A binder for this site has to satisfy two kinds of chemistry at once. The target is a DUF1491 family protein from Pedomonas. Its site sets greasy side chains beside a cluster of acids, so a binder has to cover oily surface while coping with strong negative charge close by. Both the structures and the verdicts on whether a replacement helps, hurts or changes nothing come from computation, not from the bench.

Target sequence: MMLPRLATRVWVSALVRRCNVQGVAATVIRHGYDEAGAVLLLARHRSGECQLFGATQQGIGQQDGGQRAWLALTGREPVSEADAEAIIEKQRRFDPDLWVVELETDTPQDFLDEVVLSQ

The binder is a nanobody, which reaches its target mainly through three loops, CDR1 to CDR3. Numbering runs sequentially along each chain.

Starting binder: QVQLVESGGGLVQPGGSLRLSCAASGFTLSDYNMGWFRQDPGKEREFVAALRRGRGTAAYADSVKGRFTISRDNAKNTLYLQMNNPKPEDTAVYYCARARVLIFVPDDLLYDYWGQGTQVTVSS

Modelled complex:
Amino acid sequence: MMLPRLATRVWVSALVRRCNVQGVAATVIRHGYDEAGAVLLLARHRSGECQLFGATQQGIGQQDGGQRAWLALTGREPVSEADAEAIIEKQRRFDPDLWVVELETDTPQDFLDEVVLSQ
Amino acid sequence: QVQLVESGGGLVQPGGSLRLSCAASGFTLSDYNMGWFRQDPGKEREFVAALRRGRGTAAYADSVKGRFTISRDNAKNTLYLQMNNPKPEDTAVYYCARARVLIFVPDDLLYDYWGQGTQVTVSS
């Protein structure tokens, strides 16, 4: 039996709503493919520095229709806005279906189920 | 268990053509972003092409754009790389790989399963 897959547009909408309820500004800065586009999360810190996260195929729990693990594309430390934008541009060139969602927070982990560090 | 097996390599003349195959088992190939990489001895692995999960949008390294085509056959669970007009600098071991992420990236560190590779030699 195949479980229903949550459309990316719905998942993104729910994230934005969750952030806003908690007083965190969240903005869809690039609208991707509604049904199955990959999501890139840009966390903008108060300092102006950024972190980027990409969803992985693997999660920390059972499939439940929306749980995701996240890869920290910027590593352990925030990077400059220019460095984050360079990574985003590289992703967009290879993936026209990509969503980019910005969160204004120093603690993006509050909104992510699991974060896996890149090398 | 996940397995990727490349085949179809060999000797090819410049200007000719060659098609590489990657038979996948243990997973449905169209559910994952898939890539082709290549490596010369003593050098780092180089991105060649990738095929997006689902809709199958393709991306290519600049060095192969217009000459190589990535594709898949979902019924055979097989990924392909069609190499047209190969050049001596395309000589390498070619690997297929399965991405570990839903985003579409050319970085080999974001791929978690690799085949054993198939040698392509383009005569000079």

On the target, L40, A55, L71, L73 and F94 supply the greasy surface, D95 and D97 the negative charge, and Q57, Q91 and Q119 neutral polar groups. The starting binder is the first parent.

## Round 1: L102T with D112Y

Both replacements fall in CDR3. L102T trades a greasy side chain for a small polar one, and D112Y trades an acid for a large aromatic. The parent's pose is too uncertain to assign contacts to either residue. The double variant is predicted to engage the target less strongly than the parent does, so the parent stays. The new pose is no clearer, so the contacts can't explain the result or divide the blame.

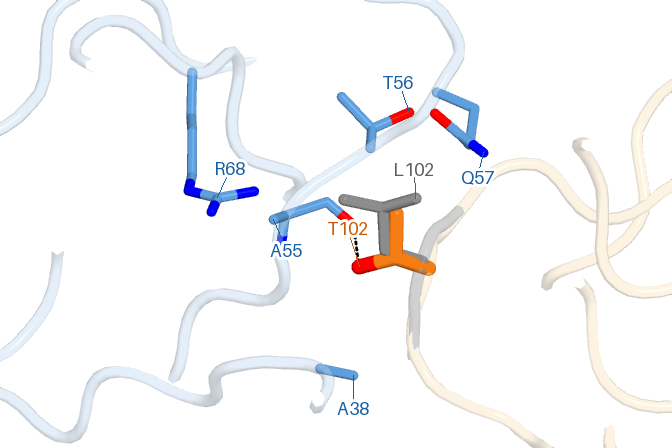
L102T, old side chain in gray and new one in orange, with target residues A38, A55, T56, Q57 and R68 in blue. These views use one predicted model apiece and draw its polar contacts as dashes; the text counts only contacts that most of the models share.

## Round 2: D31N with L109M

D31N, in CDR1, removes a negative charge while keeping the shape. L109M, in CDR3, swaps one greasy side chain for a more flexible one. Neither old residue has a contact that can be trusted. Under this pair, the predicted affinity does not move, and the parent is kept. N31 now grazes the target's Q57 and M109 grazes Q119, contacts probably too slight to matter.

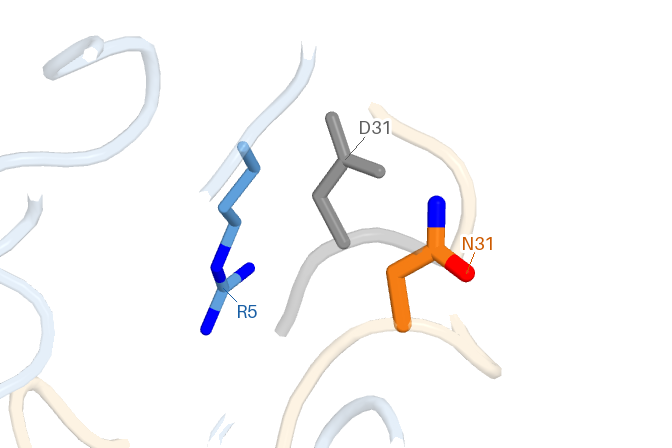
D31N, shown with target residue R5.

## Round 3: I103F with L109Y

Both CDR3 positions gain an aromatic ring: I103F in place of a branched greasy side chain, L109Y in place of a leucine. The old contacts remain unassigned. Note on I103F with L109Y: predicted to improve affinity for the target. The pair carries forward in a new parent. F103 now packs against G54, A55, L71, L73 and Q91, while Y109 lightly meets S118 and Q119. A broad, flat ring plausibly suits the greasy pocket, though the two replacements are not separated here.

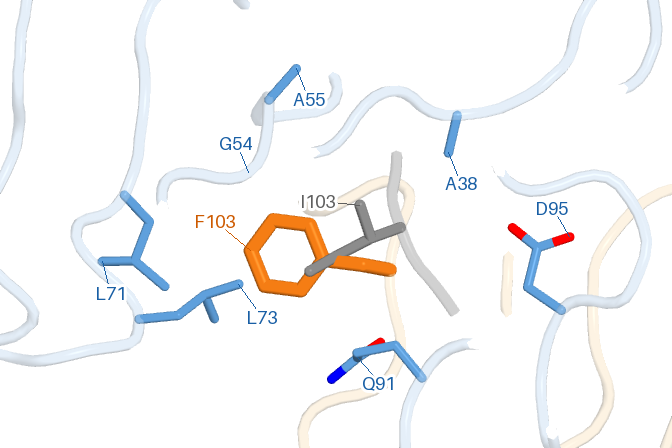
I103F, with the surrounding target residues A38, G54, A55, L71, L73, Q91 and D95.

## Round 4: R52N

R52, in CDR2, lies against the target's F94, D95 and D97 and forms salt bridges with both acids. R52N gives up that positive charge for a short, neutral, polar side chain. The variant's engagement with the target likely intensifies, and N52 joins the parent. N52 hydrogen-bonds to D95 and to the backbone of F94, and still packs on both. One inference is that holding a bulky charged arginine here costs more than its salt bridges return.

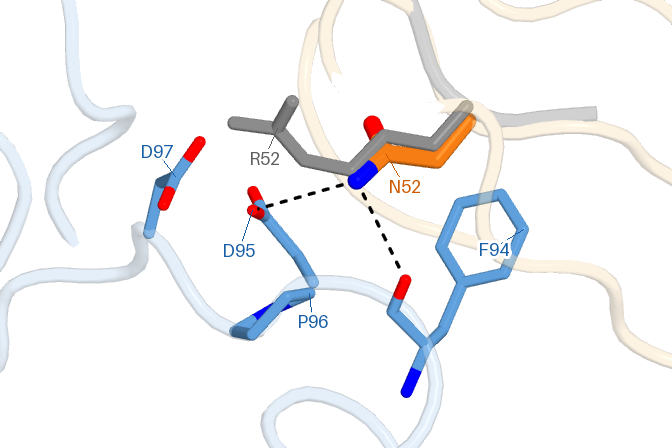
R52N, beside target residues F94, D95, P96 and D97.

## Round 5: F104Y

F104, in CDR3, packs on the target's K90 and F94, while its backbone hydrogen-bonds to Q91. F104Y keeps the ring and adds a hydroxyl. The variant is predicted to engage the target more strongly than the parent does, so Y104 is carried forward. The listed contacts are the same as before. They don't show what the hydroxyl contributes, though a polar group may be at ease beside charged K90.

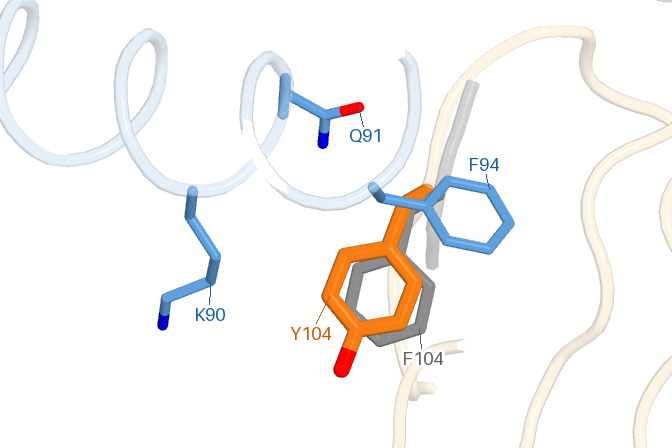
F104Y, with target residues K90, Q91 and F94.

## Round 6: N52R

This replacement puts arginine back at position 52, now alongside Y104. In the parent, N52 packs on F94 and D95. Under N52R, the predicted affinity drops sharply, and N52 stays. R52 keeps the packing and regains salt bridges with D95 and D97. On paper that looks like a gain, so the contacts alone don't explain the loss. It again suggests that the cost of placing the charge outweighs the attraction.

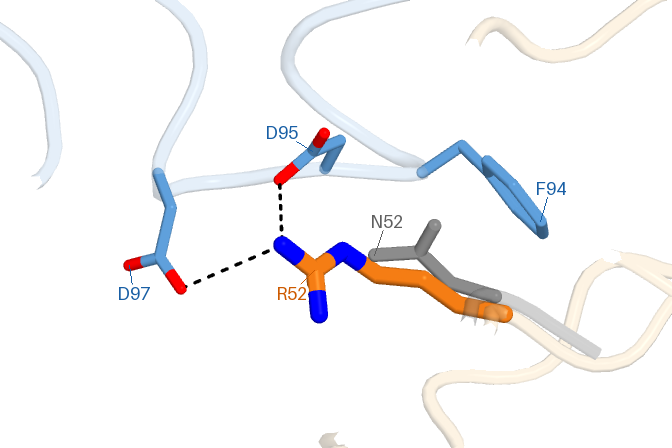
N52R, with target residues F94, D95 and D97.

## Round 7: N52R with Y104M

N52 packs on F94 and D95; Y104 packs on K90 and F94, with its backbone hydrogen-bonded to Q91. The pair brings in arginine at 52 and a flexible, ringless methionine at 104. Note on N52R with Y104M: predicted to weaken affinity for the target by a wide margin. The parent is unchanged. R52 pairs with D95 and D97 and reaches the backbone of A36, but M104 leaves K90, and its backbone bonds to D95 instead of Q91. The binder's N33, A50 and T57 all come away from F94. That lost packing probably hurts, though N52R alone already does.

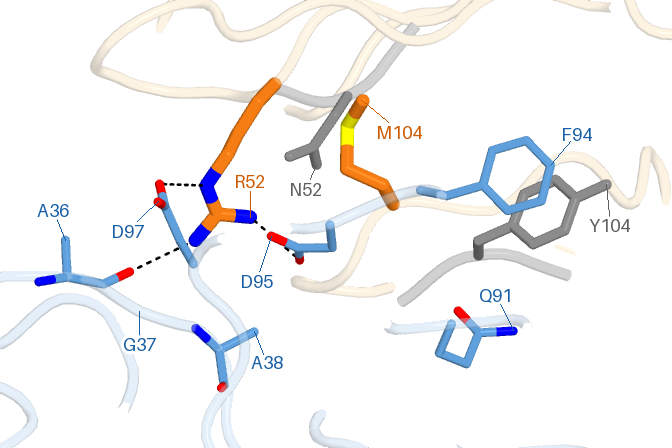
N52R and Y104M, with target residues A36, G37, A38, Q91, F94, D95 and D97.

## Round 8: N52R with R100V

R100, in CDR3, shares a backbone-to-backbone hydrogen bond with the target's Q57, while N52 packs on F94 and D95. The pair restores arginine at 52 and makes position 100 greasy and neutral. This variant's engagement with the target likely fades, and severely; the parent holds. The pose is no longer trustworthy at either position. N52R is predicted to be harmful by itself, so this round says little about R100V.

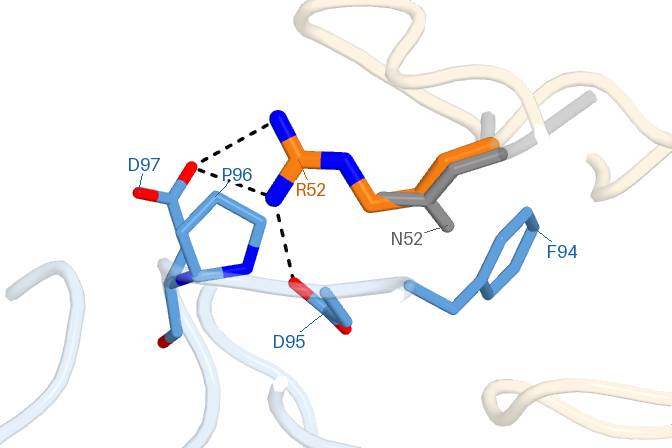
N52R, one of this round's two replacements, with target residues F94, D95, P96 and D97.

## Round 9: R100V with V105T

R100V returns, this time with V105T, a change from greasy to polar further along CDR3. R100 has its backbone hydrogen bond to Q57; V105 has no lasting contact with the target. The double variant is predicted to engage the target more strongly than the parent does, and both replacements carry forward. V100 keeps the backbone bond and T105 still touches nothing steadily. The contacts don't explain the gain, nor which replacement earns it.

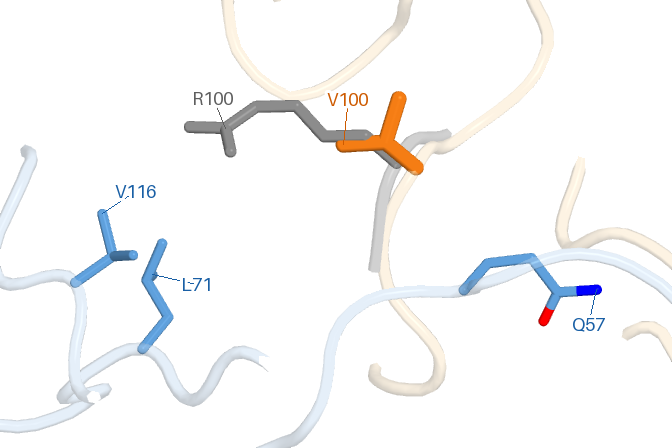
R100V, with target residues Q57, L71 and V116.

## Round 10: R55K with F103L

R55, in CDR2, packs on P96 and D97 and forms a salt bridge with D97. F103 packs on G54, L71 and L73. R55K keeps the positive charge in a slimmer group, and F103L gives up the ring. Under this pair, the predicted affinity falls steeply, so the parent remains. K55 keeps its salt bridge but loses P96; L103 shifts to L40, G54, L73 and Q91. Losing the aromatic surface is a likely contributor, but the two effects stay tangled.

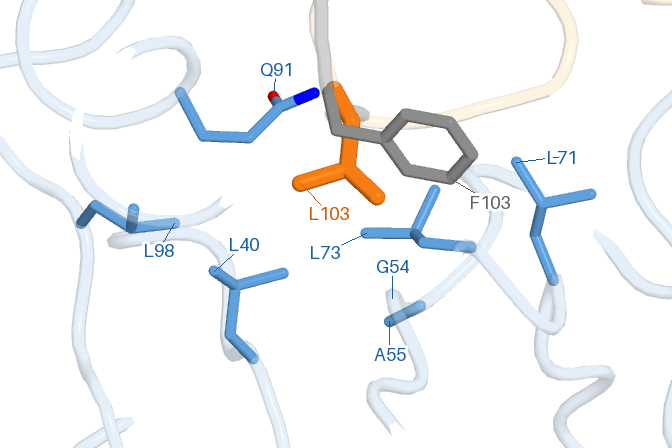
F103L, with target residues L40, G54, A55, L71, L73, Q91 and L98.

## Round 11: V100A with F103S

V100 holds the backbone hydrogen bond to Q57, and F103 fills the space by G54, L71 and L73. V100A trims a greasy side chain; F103S replaces a ring with a tiny polar group. Note on V100A with F103S: predicted to weaken affinity for the target greatly. The parent stays. Neither new residue has a dependable pose. Serine offers the greasy pocket very little, which probably matters, although V100A is not tested separately.

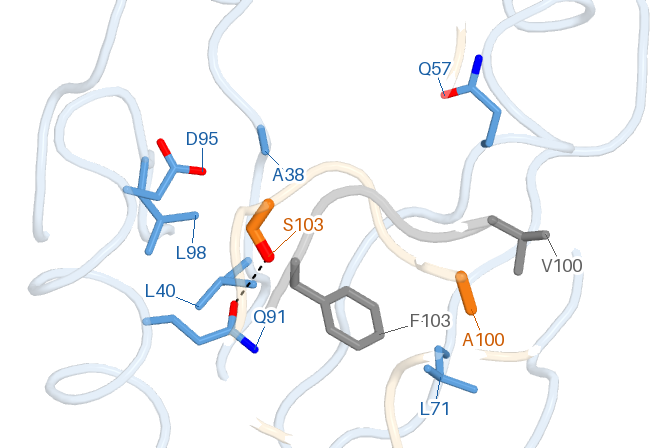
V100A and F103S, with target residues A38, L40, Q57, L71, Q91, D95 and L98.

## Round 12: N52R with Y109D

Y109 packs on the target's Q119, and N52 on F94 and D95. The pair brings arginine back to 52 and puts an acid in place of the tyrosine. Engagement with the target likely fades by a large amount, and the parent is kept. The whole pose shifts. R52 pairs with D95 and reaches the A36 backbone, D109 has no steady contact, and the binder's R53 now sits near the target's like-charged R5. N52R could account for the loss unaided, so Y109D can't be judged.

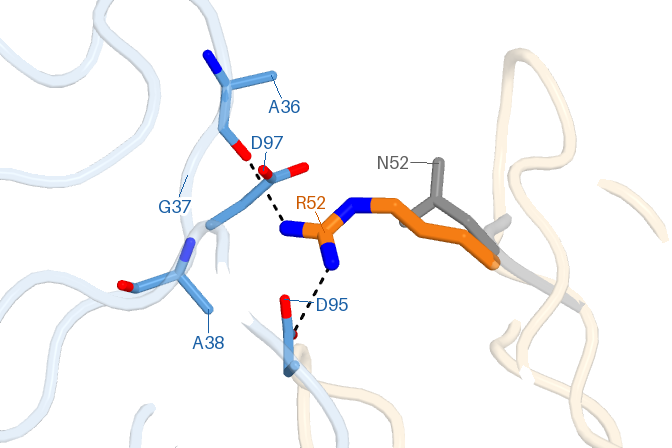
N52R, with the old binder laid onto the new pose, near target residues A36, G37, A38, D95 and D97.

## Round 13: Y32F

Y32, in CDR1, packs on the target's Q57. Y32F removes only the hydroxyl. The variant is predicted to engage the target about as strongly as the parent does, so the parent stays as it is. F32 packs on Q57 just as before, which suggests that the ring matters here more than the hydroxyl.

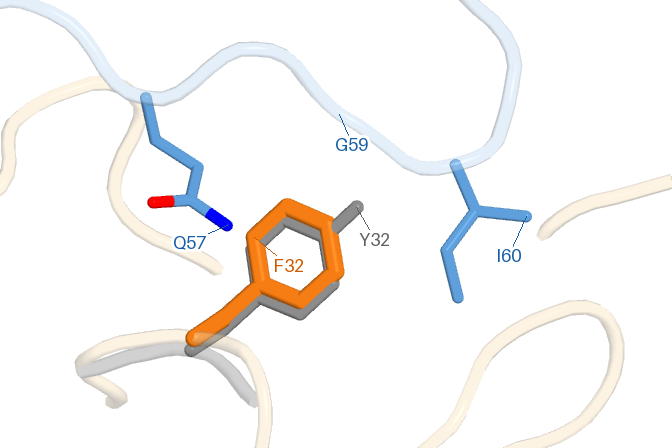
Y32F, with target residues Q57, G59 and I60.

## Round 14: Y104L

Y104 packs on K90 and F94, its backbone hydrogen-bonded to Q91. Y104L, made alone, puts a greasy side chain here but removes the ring. Under Y104L, the predicted affinity moves far downward, and Y104 stays. The pose shifts: L104 packs on F94 and D95, its backbone now bonds to D95, and the binder's N33, A50 and N52 lose F94. The aromatic ring probably helps hold the parent's arrangement.

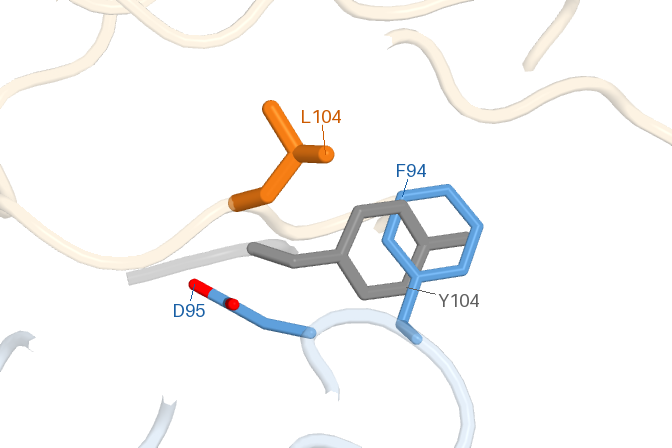
Y104L, with the old binder laid onto the new pose, near target residues F94 and D95.

## Round 15: L102P with Y104R

L102 packs on A55, T56 and Q57 and shares a backbone-to-backbone hydrogen bond with A55; Y104 makes its usual contacts with K90, F94 and Q91. The pair brings in a rigid proline and a charged arginine. Note on L102P with Y104R: predicted to weaken affinity for the target heavily. The parent holds. P102 loses the bond to A55, and R104 forms salt bridges with D95 and D97, while the pose shifts and N33, A50 and N52 leave F94. Proline has no backbone hydrogen to offer, a plausible handicap, but the shares of blame are unknown.

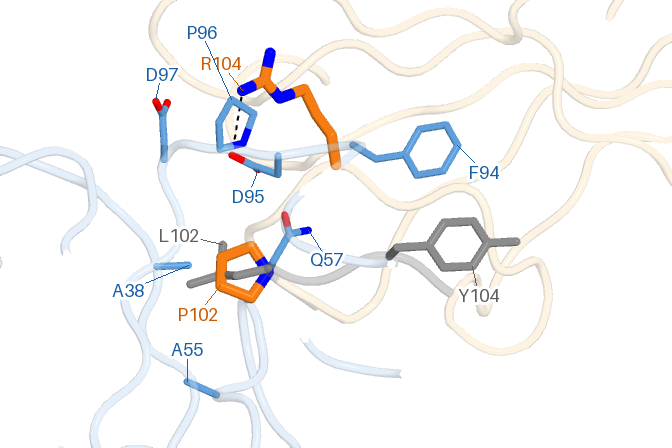
L102P and Y104R, with target residues A38, A55, Q57, F94, D95, P96 and D97.

## Round 16: F103I

F103 packs on G54, L71 and L73. F103I, on its own, puts back the branched side chain of the starting binder. This variant's engagement with the target likely fades, plainly though not drastically, and F103 stays. I103 touches only L73, while L102 gains A38 and Y109 gains S118. The smaller side chain probably covers less of the greasy pocket.

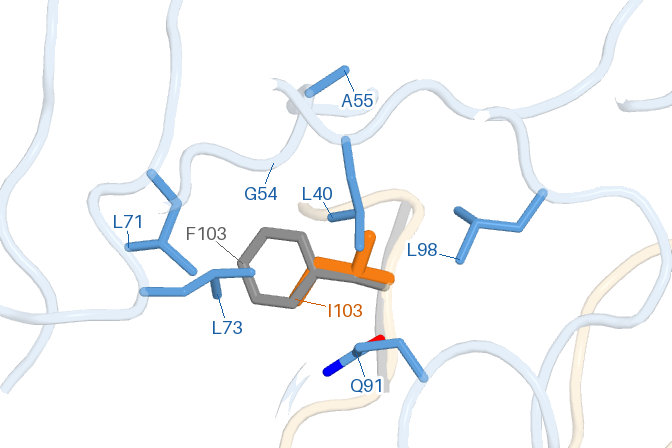
F103I, with target residues L40, G54, A55, L71, L73, Q91 and L98.

## Round 17: N52F with L102F

N52 packs on F94 and D95; L102 packs on A55, T56 and Q57 and has its backbone hydrogen bond to A55. Both become phenylalanine. The double variant is predicted to engage the target about as strongly as the parent does, so the parent is retained. Both new residues keep those contacts, yet the pose shifts: N33 and A50 leave F94, while T57 gains P96 and a hydrogen bond to D97. These gains and losses may roughly cancel.

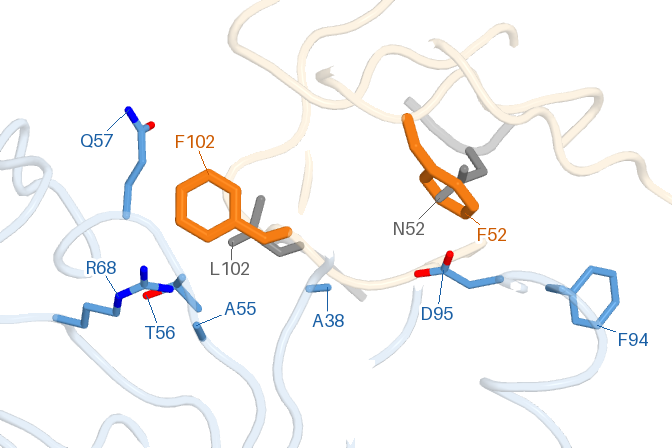
N52F and L102F, with target residues A38, A55, T56, Q57, R68, F94 and D95.

## What this target wants

The best design overall is the parent set in round 9, carrying I103F, L109Y, R52N, F104Y, R100V and V105T. It is predicted to bind far better than the starting binder, with a confidently modelled interface.

Final binder: QVQLVESGGGLVQPGGSLRLSCAASGFTLSDYNMGWFRQDPGKEREFVAALNRGRGTAAYADSVKGRFTISRDNAKNTLYLQMNNPKPEDTAVYYCARAVVLFYTPDDYLYDYWGQGTQVTVSS

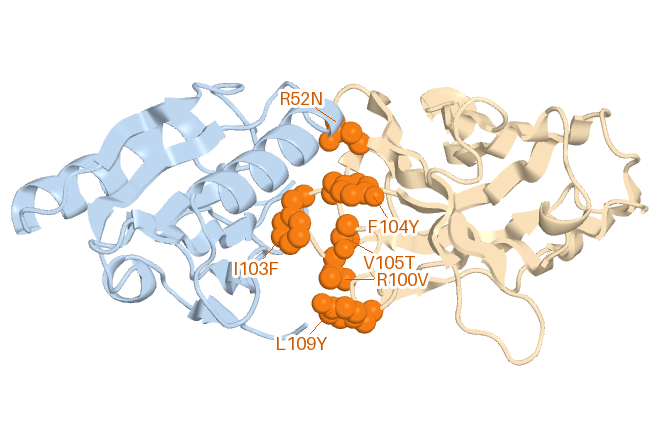
The whole final complex, target in pale blue and binder in pale orange, with the side chains that differ from the start as orange spheres.

The predictions favor an aromatic residue at 103, where phenylalanine fills the pocket of G54, L71 and L73. Isoleucine alone is weaker, and leucine and serine fail in company with other replacements. They favor tyrosine at 104, against K90 and F94: phenylalanine is weaker, leucine much weaker, and methionine and arginine appear only in failing pairs.

At 52, a neutral side chain suits F94 and D95. Asparagine does well and phenylalanine is tolerated alongside L102F, but arginine is costly despite its salt bridges. Charge is not unwelcome everywhere, since R55 pairs with D97 in the best design; whether lysine could replace it remains open.

At 102, a greasy side chain that keeps the backbone bond to A55 looks sensible, while threonine and proline appear only in losing pairs. An aromatic at 32 is enough to cover Q57. Y109 packs on Q119, and V100 keeps a backbone bond to Q57, but neither has been tested alone. The main things to avoid are arginine at 52, loss of the ring at 103 or 104, and the assumption that a new salt bridge with D95 or D97 will bring stronger predicted affinity.